# A nanobody against a DNA-binding HTH domain-containing protein

Target, the DNA-binding HTH domain-containing protein from an Acidobacteriota bacterium: MRNRLEMIIAEMLEMGIRLPLARKDFEKAYLRLALEKNHGHRLATARSLGIHRNTLKNKLVKHRLSAISGNGKGRVRRAGEADSPRRKN

Binder, the starting nanobody and first reference: EVQLVESGGGLVQTGDSLRLSCAASGSSIEGLLAAWFRQAPGKQRELVARVEPDDSTNYADFAKVRFTISRDTAKQTVYLQMSSLRPEDTAVYYCAVLLAFQIYWGQGTQVTVSS

Predicted structure:
Amino acid sequence: MRNRLEMIIAEMLEMGIRLPLARKDFEKAYLRLALEKNHGHRLATARSLGIHRNTLKNKLVKHRLSAISGNGKGRVRRAGEADSPRRKN
Amino acid sequence: EVQLVESGGGLVQTGDSLRLSCAASGSSIEGLLAAWFRQAPGKQRELVARVEPDDSTNYADFAKVRFTISRDTAKQTVYLQMSSLRPEDTAVYYCAVLLAFQIYWGQGTQVTVSS
Repeated sequence: MRNRLEMIIAEMLEMGIRLPLARKDFEKAYLRLALEKNHGHRLATARSLGIHRNTLKNKLVKHRLSAISGNGKGRVRRAGEADSPRRKN
Repeated sequence: EVQLVESGGGLVQTGDSLRLSCAASGSSIEGLLAAWFRQAPGKQRELVARVEPDDSTNYADFAKVRFTISRDTAKQTVYLQMSSLRPEDTAVYYCAVLLAFQIYWGQGTQVTVSS
């Protein structure tokens, strides 16, 4: 009677995965895939997720995804990328 | 995704020590929750030890004194050092990691402790 999500959660519960880690790991996976869908572009990713770019930045740091998006901007090229988050910010 | 291969099991005598290894490939295990579980014949699988994303460790009560879990990120390996083994430690031991909201399991390695 369980869909795919419920099967994953049931296995996590069997293994003793506690709620804070499950929440954190779910969010990390969601953000990682959203970044991939948006080719590493932070502003576009934040817009697609319905959150402010600063909120996304904080979440990326929290999940250690900023090494992908930090100084290197993940998959985004640095100077010359029109999709830079500045004014663009 | 990540592949896990356990090794180091075998037949030993009461009082012996064993070190189990869980070699990971496909993805880094740095910063991932990793754990050892065991399943004895006719019993449900149970947690033995867990290393958290921040490298803190947690143990089942039966393992707190006799077993040590550790992670070597350079070798991409999770270890379970078992000492003072007893017949009730006889089980298949499984390595597991949580990655991308899924749990990946190894095939298991048999540990048999003769009385």

Residues are numbered sequentially along each chain as shown. The poses, contacts and binding outcomes below are all computed by a model that judges predicted interfaces; none has been measured.

The site is a largely greasy patch on the target's helices, including Leu5, Ile8, Met12, Met15, Leu21 and Phe26, with Ile17 in a neighbouring loop. Charges surround it: Glu11, Glu14 and Asp25 are acidic, while Arg18, Lys28 and Arg32 are basic. In the starting pose, the binder's third binding loop (CDR3) does most of the work. Its Leu98, Phe101 and Ile103 cover the greasy patch, and the backbone of Phe101 hydrogen-bonds to Asp25. Leu33 in CDR1 and Pro53 in CDR2 add contacts at Leu21, and framework Arg45 forms a salt bridge with Glu14. Each candidate below changes two binder residues in the current reference.

1. With the mutations Pro53 to Ile (CDR2) and Phe101 to Ile (CDR3), this binder is predicted to grip the target worse, so the reference stays. Pro53 had rested on Leu21, and Phe101 had filled the space among Leu5, Ile8, Met12 and Phe26. The model finds no placement it trusts for the new pair, so the new contacts cannot be read. Ile is greasy but lacks the flat ring of Phe, which may matter at 101.

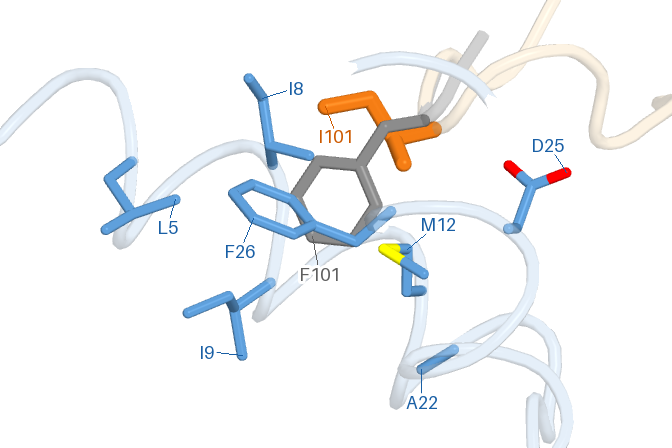
Phe101 to Ile, with the old side chain in gray, the new one in orange and target residues, including Leu5, Ile8, Met12 and Phe26, in blue. Here and below, any dashes link polar atoms that lie close in one sampled model; the discussion ignores those that don't recur across predictions.

2. If Leu33 to Arg (CDR1) and Phe101 to Lys (CDR3) were made, binding would probably be compromised; the reference is kept. Leu33 had touched Ile17 and Leu21, whereas Arg33 reaches Met15, including a hydrogen bond to its backbone. Lys101 keeps none of Phe101's contacts and lies against Leu21 instead. The whole pose shifts, and the salt bridge from Arg45 to Glu14 is lost. A likely factor is the placing of charged side chains where greasy ones had been.

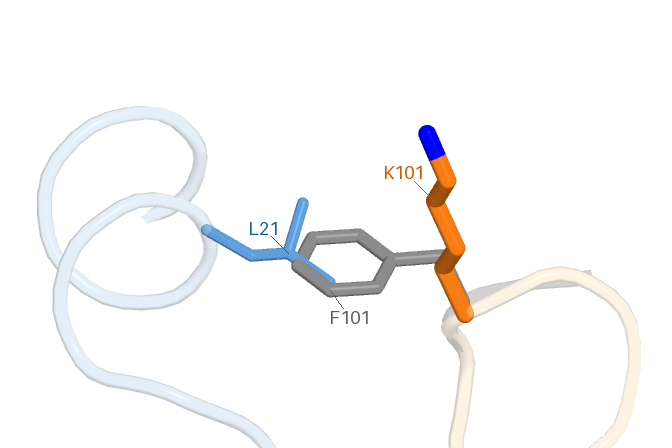
Phe101 to Lys, with the old binder laid onto the new pose, beside target residue Leu21.

3. Judged against the reference, the variant with Leu98 to Asp and Ala100 to Tyr, both in CDR3, has a firmer predicted hold on the target, and it becomes the new reference. Leu98 had covered Met12, Ile17, Leu21 and Asp25; Asp98 keeps only Ile17 and brings its negative charge close to that of Asp25. Ala100 had merely brushed the target, while Tyr100 lies along Lys28, Ala29 and Arg32. The new Tyr contacts probably outweigh the losses at 98, though the pair was not separated here.

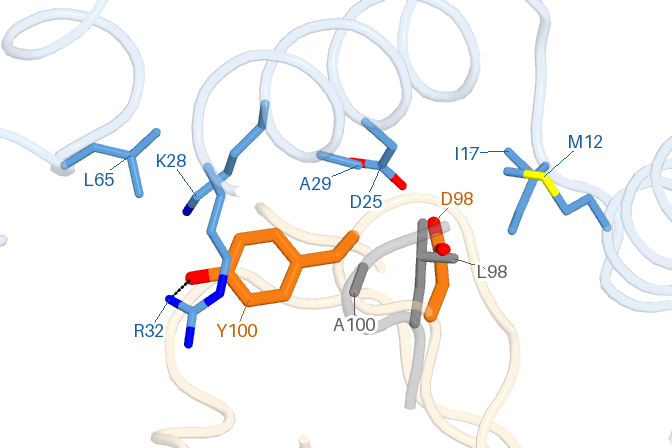
Leu98 to Asp and Ala100 to Tyr, near target residues Met12, Ile17, Asp25, Lys28, Ala29 and Arg32.

4. Carrying Pro53 to Trp (CDR2) and Asp98 to Trp (CDR3), the binder is expected to attach to the target far less firmly, and the reference does not change. Pro53 had sat on Leu21, and Asp98 on Ile17. No reliable pose emerges, so the contacts cannot say what went wrong. Two large aromatic side chains may simply be too bulky for this interface, but which of them does the harm is unknown.

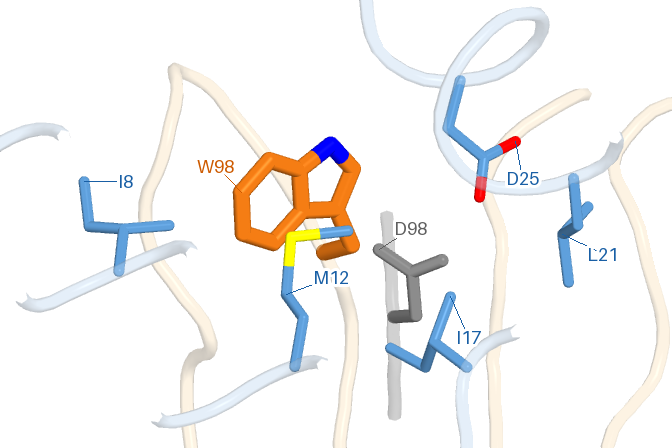
Asp98 to Trp, near target residues Ile8, Met12, Ile17, Leu21 and Asp25.

5. Scoring Asp98 to Leu and Ile103 to Val, both in CDR3, suggests better binding to the target, and this candidate becomes the new reference. Asp98 had touched Ile17 with its charge near Asp25. Leu98 restores contact with Met12 and Ile17 and still lies against Asp25, now without a like charge. Val103 keeps Glu11 and Met15 but gives up the contact Ile103 had with Met12. Relief of the repulsion at 98 is a plausible cause; the share owed to Val103 is unclear.

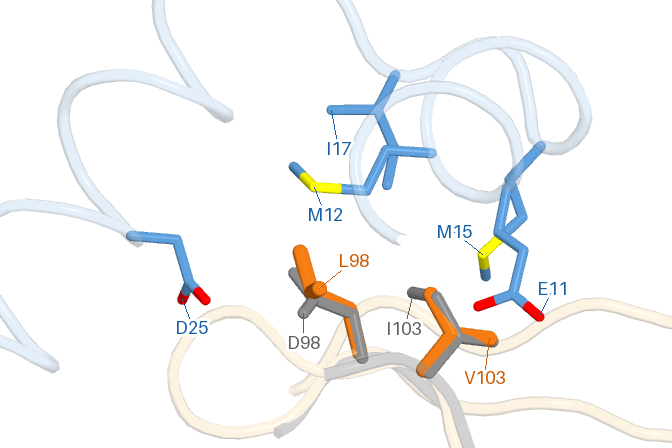
Asp98 to Leu and Ile103 to Val, with the old binder laid onto the new pose, near target residues Glu11, Met12, Met15, Ile17 and Asp25.

6. If Leu99 to Gln and Tyr100 to Asp, both in CDR3, are made, binding to the target is likely to be poorer, and the reference stands. Residue 99 only grazes Asp25 before and after. Tyr100 had covered Lys28, Ala29 and Arg32; Asp100 keeps Arg32 alone, through a salt bridge, and the pose shifts. One charge pair apparently does not make up for the lost aromatic surface.

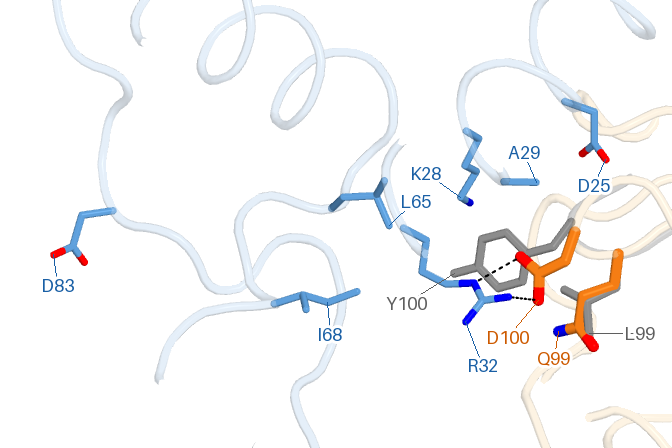
Leu99 to Gln and Tyr100 to Asp, near target residues Asp25, Lys28, Ala29 and Arg32.

7. With Arg50 to Gln (CDR2) and Tyr100 to Leu (CDR3), this binder is predicted to grip the target far worse; the reference is retained. Arg50 had hydrogen-bonded to the backbone of Met15 and rested on Gly16, despite lying near the like-charged Arg18. Gln50 scarcely meets Met15. Leu100, by contrast, still covers Lys28, Ala29 and Arg32, and its backbone hydrogen-bonds to Asp25. The contacts therefore point to the loss at 50, although Leu also lacks the ring of Tyr.

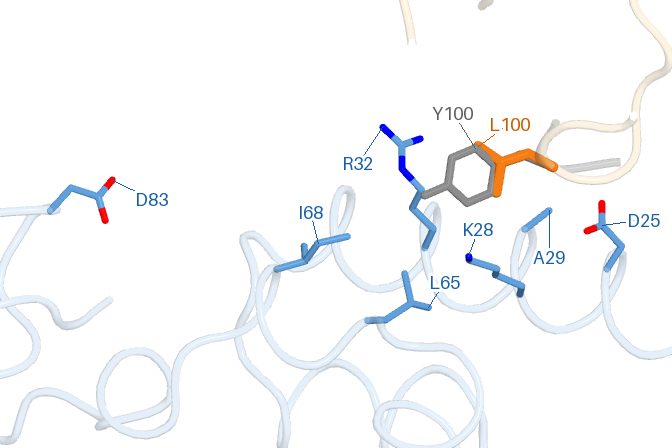
Tyr100 to Leu, near target residues Asp25, Lys28, Ala29 and Arg32.

8. If Glu52 to Asp (CDR2) and Tyr100 to Asp (CDR3) were made, binding would probably be compromised, so the reference carries on. Residue 52 lightly touches Leu21 in either form, and its charge is unchanged. At 100, the contacts with Lys28 and Ala29 vanish and a salt bridge to Arg32 takes their place. As in candidate 6, losing the broad Tyr surface is the likelier cause.

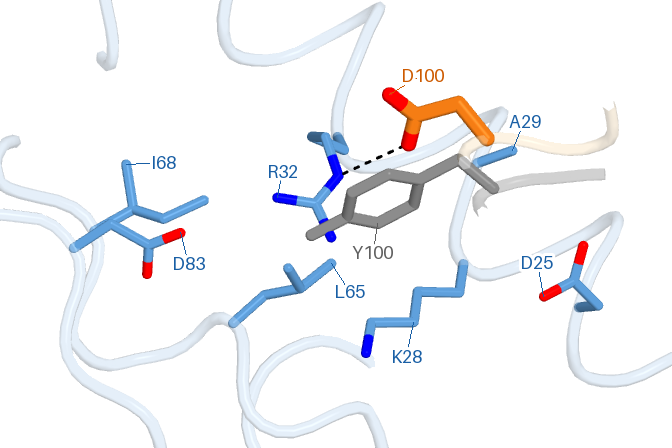
Tyr100 to Asp, near target residues Asp25, Lys28, Ala29 and Arg32.

9. Judged against the reference, the variant with Leu98 to Val and Phe101 to Leu, both in CDR3, has a far looser predicted hold on the target, and the reference stays in place. Leu98 had lain on Met12, Ile17 and Asp25, and Phe101 on Leu5, Ile8, Met12 and Phe26. The model offers no dependable pose for the pair. Both replacements are greasy but smaller, so the core may be underfilled.

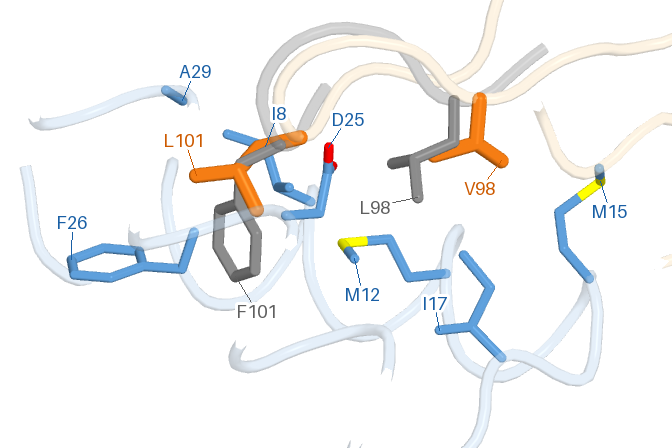
Leu98 to Val and Phe101 to Leu, near target residues Ile8, Met12, Ile17, Asp25 and Phe26.

10. Carrying Gly26 to Arg and Leu33 to Ala, both in CDR1, the binder is expected to attach to the target more firmly, and it becomes the new reference. Residue 26 has no lasting contact with the target in either form. Leu33 had pressed on Ile17 and Leu21, which Ala33 only skims. Elsewhere, Gln102 gains Ile8 and Val103 gains Met12, while Trp105 loses a hydrogen bond to Glu11. The smaller side chain at 33 may let CDR3 settle closer, but the contacts do not fully explain the gain.

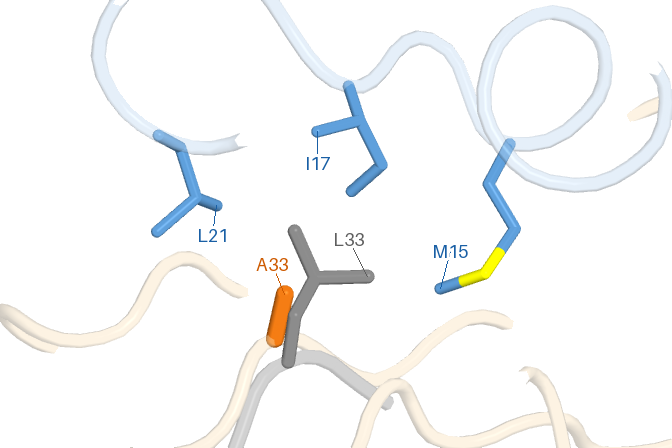
Leu33 to Ala, near target residues Met15, Ile17 and Leu21.

11. Scoring Asn58 to Trp (CDR2) and Phe101 to Pro (CDR3) suggests much poorer binding to the target, and the reference is unchanged. Residue 58 just brushes Arg18 either way. Phe101 had reached Leu5, Ile8, Met12, Asp25 and Phe26, with a backbone hydrogen bond to Asp25; Pro101 keeps only Ile8. The pose shifts and Tyr100 loses its hold on Lys28. Loss of the Phe ring is the probable main cause.

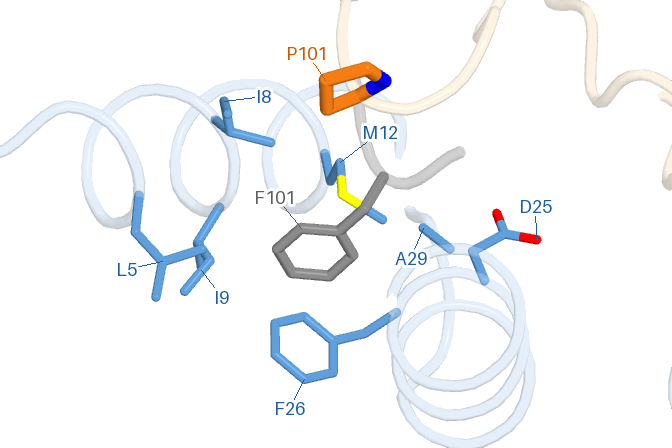
Phe101 to Pro, near target residues Leu5, Ile8, Met12, Asp25 and Phe26.

12. If Asn58 to Ser (CDR2) and Leu99 to Gly (CDR3) are made, binding to the target is likely to be poorer; the reference remains. Asn58 had only skimmed Arg18, and Ser58 loses even that. Residue 99 stays at the edge of Asp25. The one other change is that Gln102 leaves Ile8. Gly could make CDR3 more flexible, but these small differences explain little.

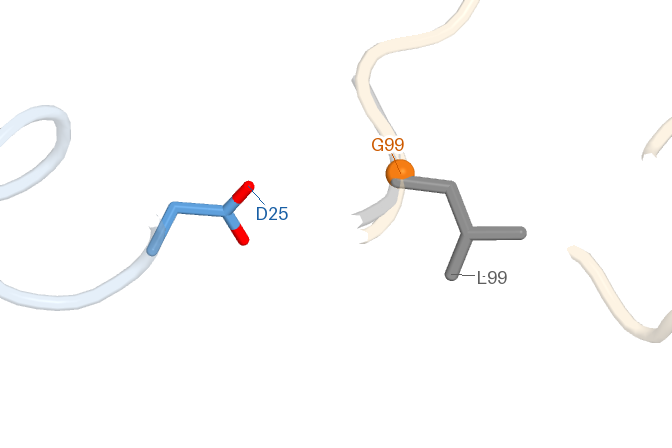
Leu99 to Gly, near target residue Asp25.

13. With Leu98 to Tyr and Tyr100 to Glu, both in CDR3, this binder is predicted to grip the target far worse, and the reference holds. Tyr98 actually gains contacts, touching Met12, Met15, Ile17, Leu21 and Asp25, with a hydrogen bond to Asp25. Glu100, however, hardly meets Asp25 and abandons Lys28, Ala29 and Arg32. The pose shifts, and Phe101 loses Leu5 and its backbone bond to Asp25. Glu beside Asp25 puts like charges together, a likely part of the trouble.

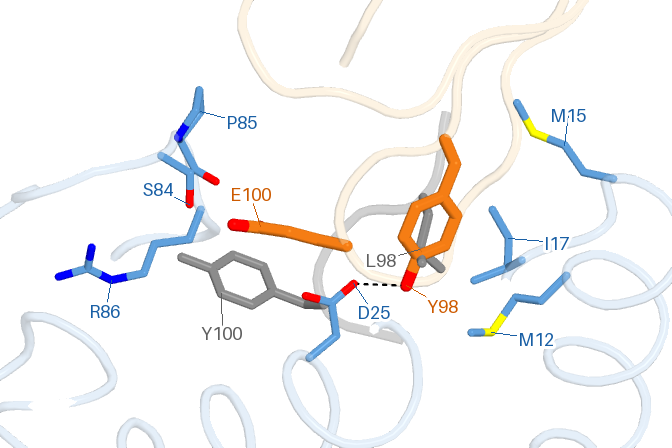
Leu98 to Tyr and Tyr100 to Glu, near target residues Met12, Met15, Ile17 and Asp25.

14. If Arg50 to Gly (CDR2) and Tyr100 to Pro (CDR3) were made, binding would probably be badly compromised, and the reference is kept. Arg50 had bonded to the backbone of Met15, and Tyr100 had covered Lys28, Ala29 and Arg32. The model settles on no convincing pose. Gly has no side chain with which to replace the Arg contacts, and Pro lacks an aromatic ring, so both may contribute.

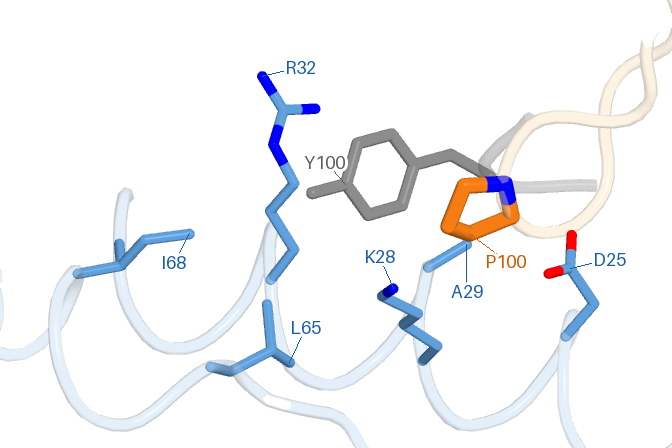
Tyr100 to Pro, with the variant laid onto the earlier design's pose, near target residues Asp25, Lys28, Ala29 and Arg32.

15. Judged against the reference, the variant with Ala96 to Ile and Tyr100 to Trp, both in CDR3, has a far looser predicted hold on the target; the reference stays. Trp100 keeps every contact of Tyr100 and adds Leu65, and Ile96 now presses on Met15. Yet Gln102 leaves Ile8, and Val103 loses Met12 and Met15. The added bulk may push the rest of the loop out of place, though the contacts alone do not account for so large a drop.

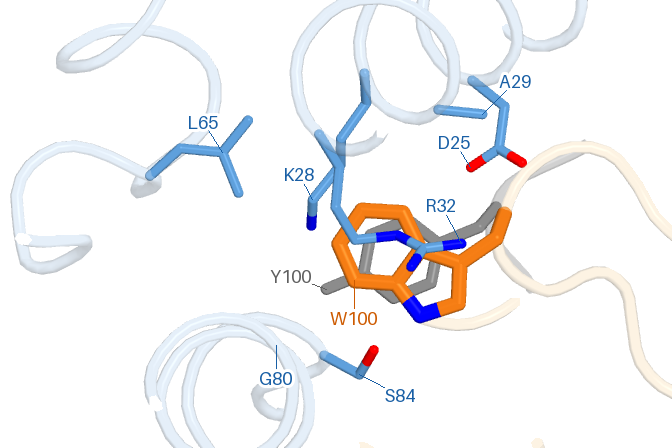
Tyr100 to Trp, with the old binder laid onto the new pose, near target residues Asp25, Lys28, Ala29, Arg32 and Leu65.

16. Carrying Arg50 to Phe (CDR2) and Tyr100 to Asn (CDR3), the binder is expected to attach to the target far less firmly, and the reference is not replaced. Phe50 rests on Met15 and Ile17 but cannot make the side-chain hydrogen bond that Arg50 gave to the backbone of Met15. Asn100 hydrogen-bonds to Arg32 and loses the wider contact with Lys28 and Ala29. Both positions probably lose something useful.

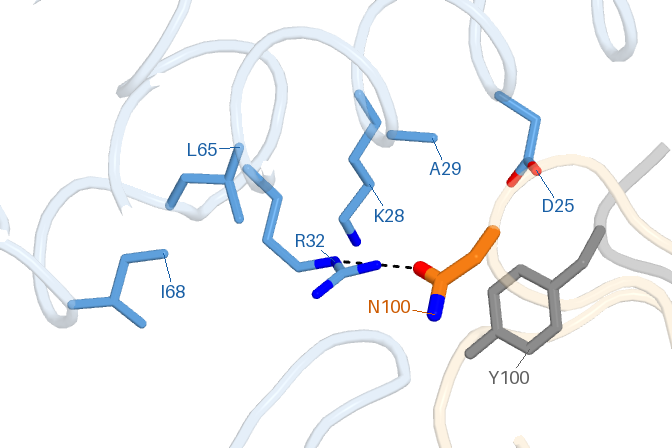
Tyr100 to Asn, near target residues Asp25, Lys28, Ala29 and Arg32.

The best design is therefore candidate 10. It differs from the starting nanobody by Gly26 to Arg, Leu33 to Ala, Ala100 to Tyr and Ile103 to Val, and its predicted binding is far better than the start's. Final design: EVQLVESGGGLVQTGDSLRLSCAASRSSIEGLAAAWFRQAPGKQRELVARVEPDDSTNYADFAKVRFTISRDTAKQTVYLQMSSLRPEDTAVYYCAVLLYFQVYWGQGTQVTVSS

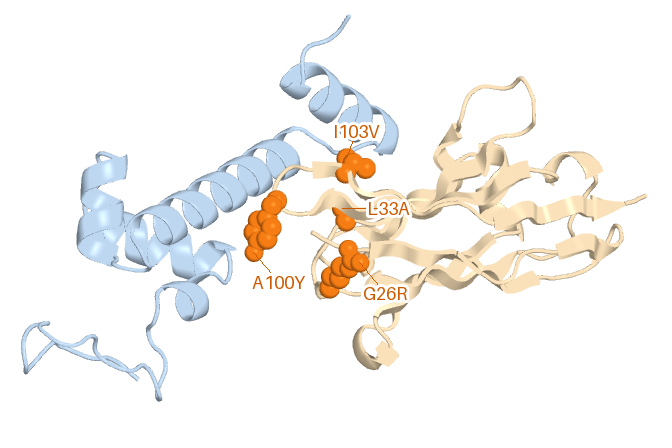
The whole final complex, with the target in pale blue, the binder in pale orange and the side chains that differ from the start as orange spheres.

What does this target want from a binder? The predictions favor a CDR3 that covers the greasy helical patch. At 101 they favor Phe: Ile, Lys, Leu and Pro all appear in weaker candidates, though always beside a second mutation. At 98, Leu suits Met12 and Ile17; Val, Trp and Tyr come out worse in their pairs, and Asp is best avoided so close to Asp25. At 103, Val serves well against Glu11, Met12 and Met15.

At 100, the predictions favor Tyr, which spreads over Lys28, Ala29 and Arg32. Asp and Asn each gain a polar link to Arg32 and still lose, so one such link seems a poor trade for that surface. Leu and Trp keep the surface but also fall short, each with a partner that may share the blame.

In CDR2, Arg50 appears valuable for its hydrogen bond to the backbone of Met15; Gln, Gly and Phe all lose, each time alongside a change at 100. Pro53 is the safer choice over Ile or Trp. In CDR1, a small Ala at 33 is favored together with Arg26, but their separate effects are unknown. Framework Phe37 and Arg45, which meet Met15 and Glu14, were never varied, so keeping them is prudent rather than proven. Overall, the predictions favor well-fitted greasy and aromatic side chains at the center, a positive charge facing Glu14, and no added negative charge near Asp25.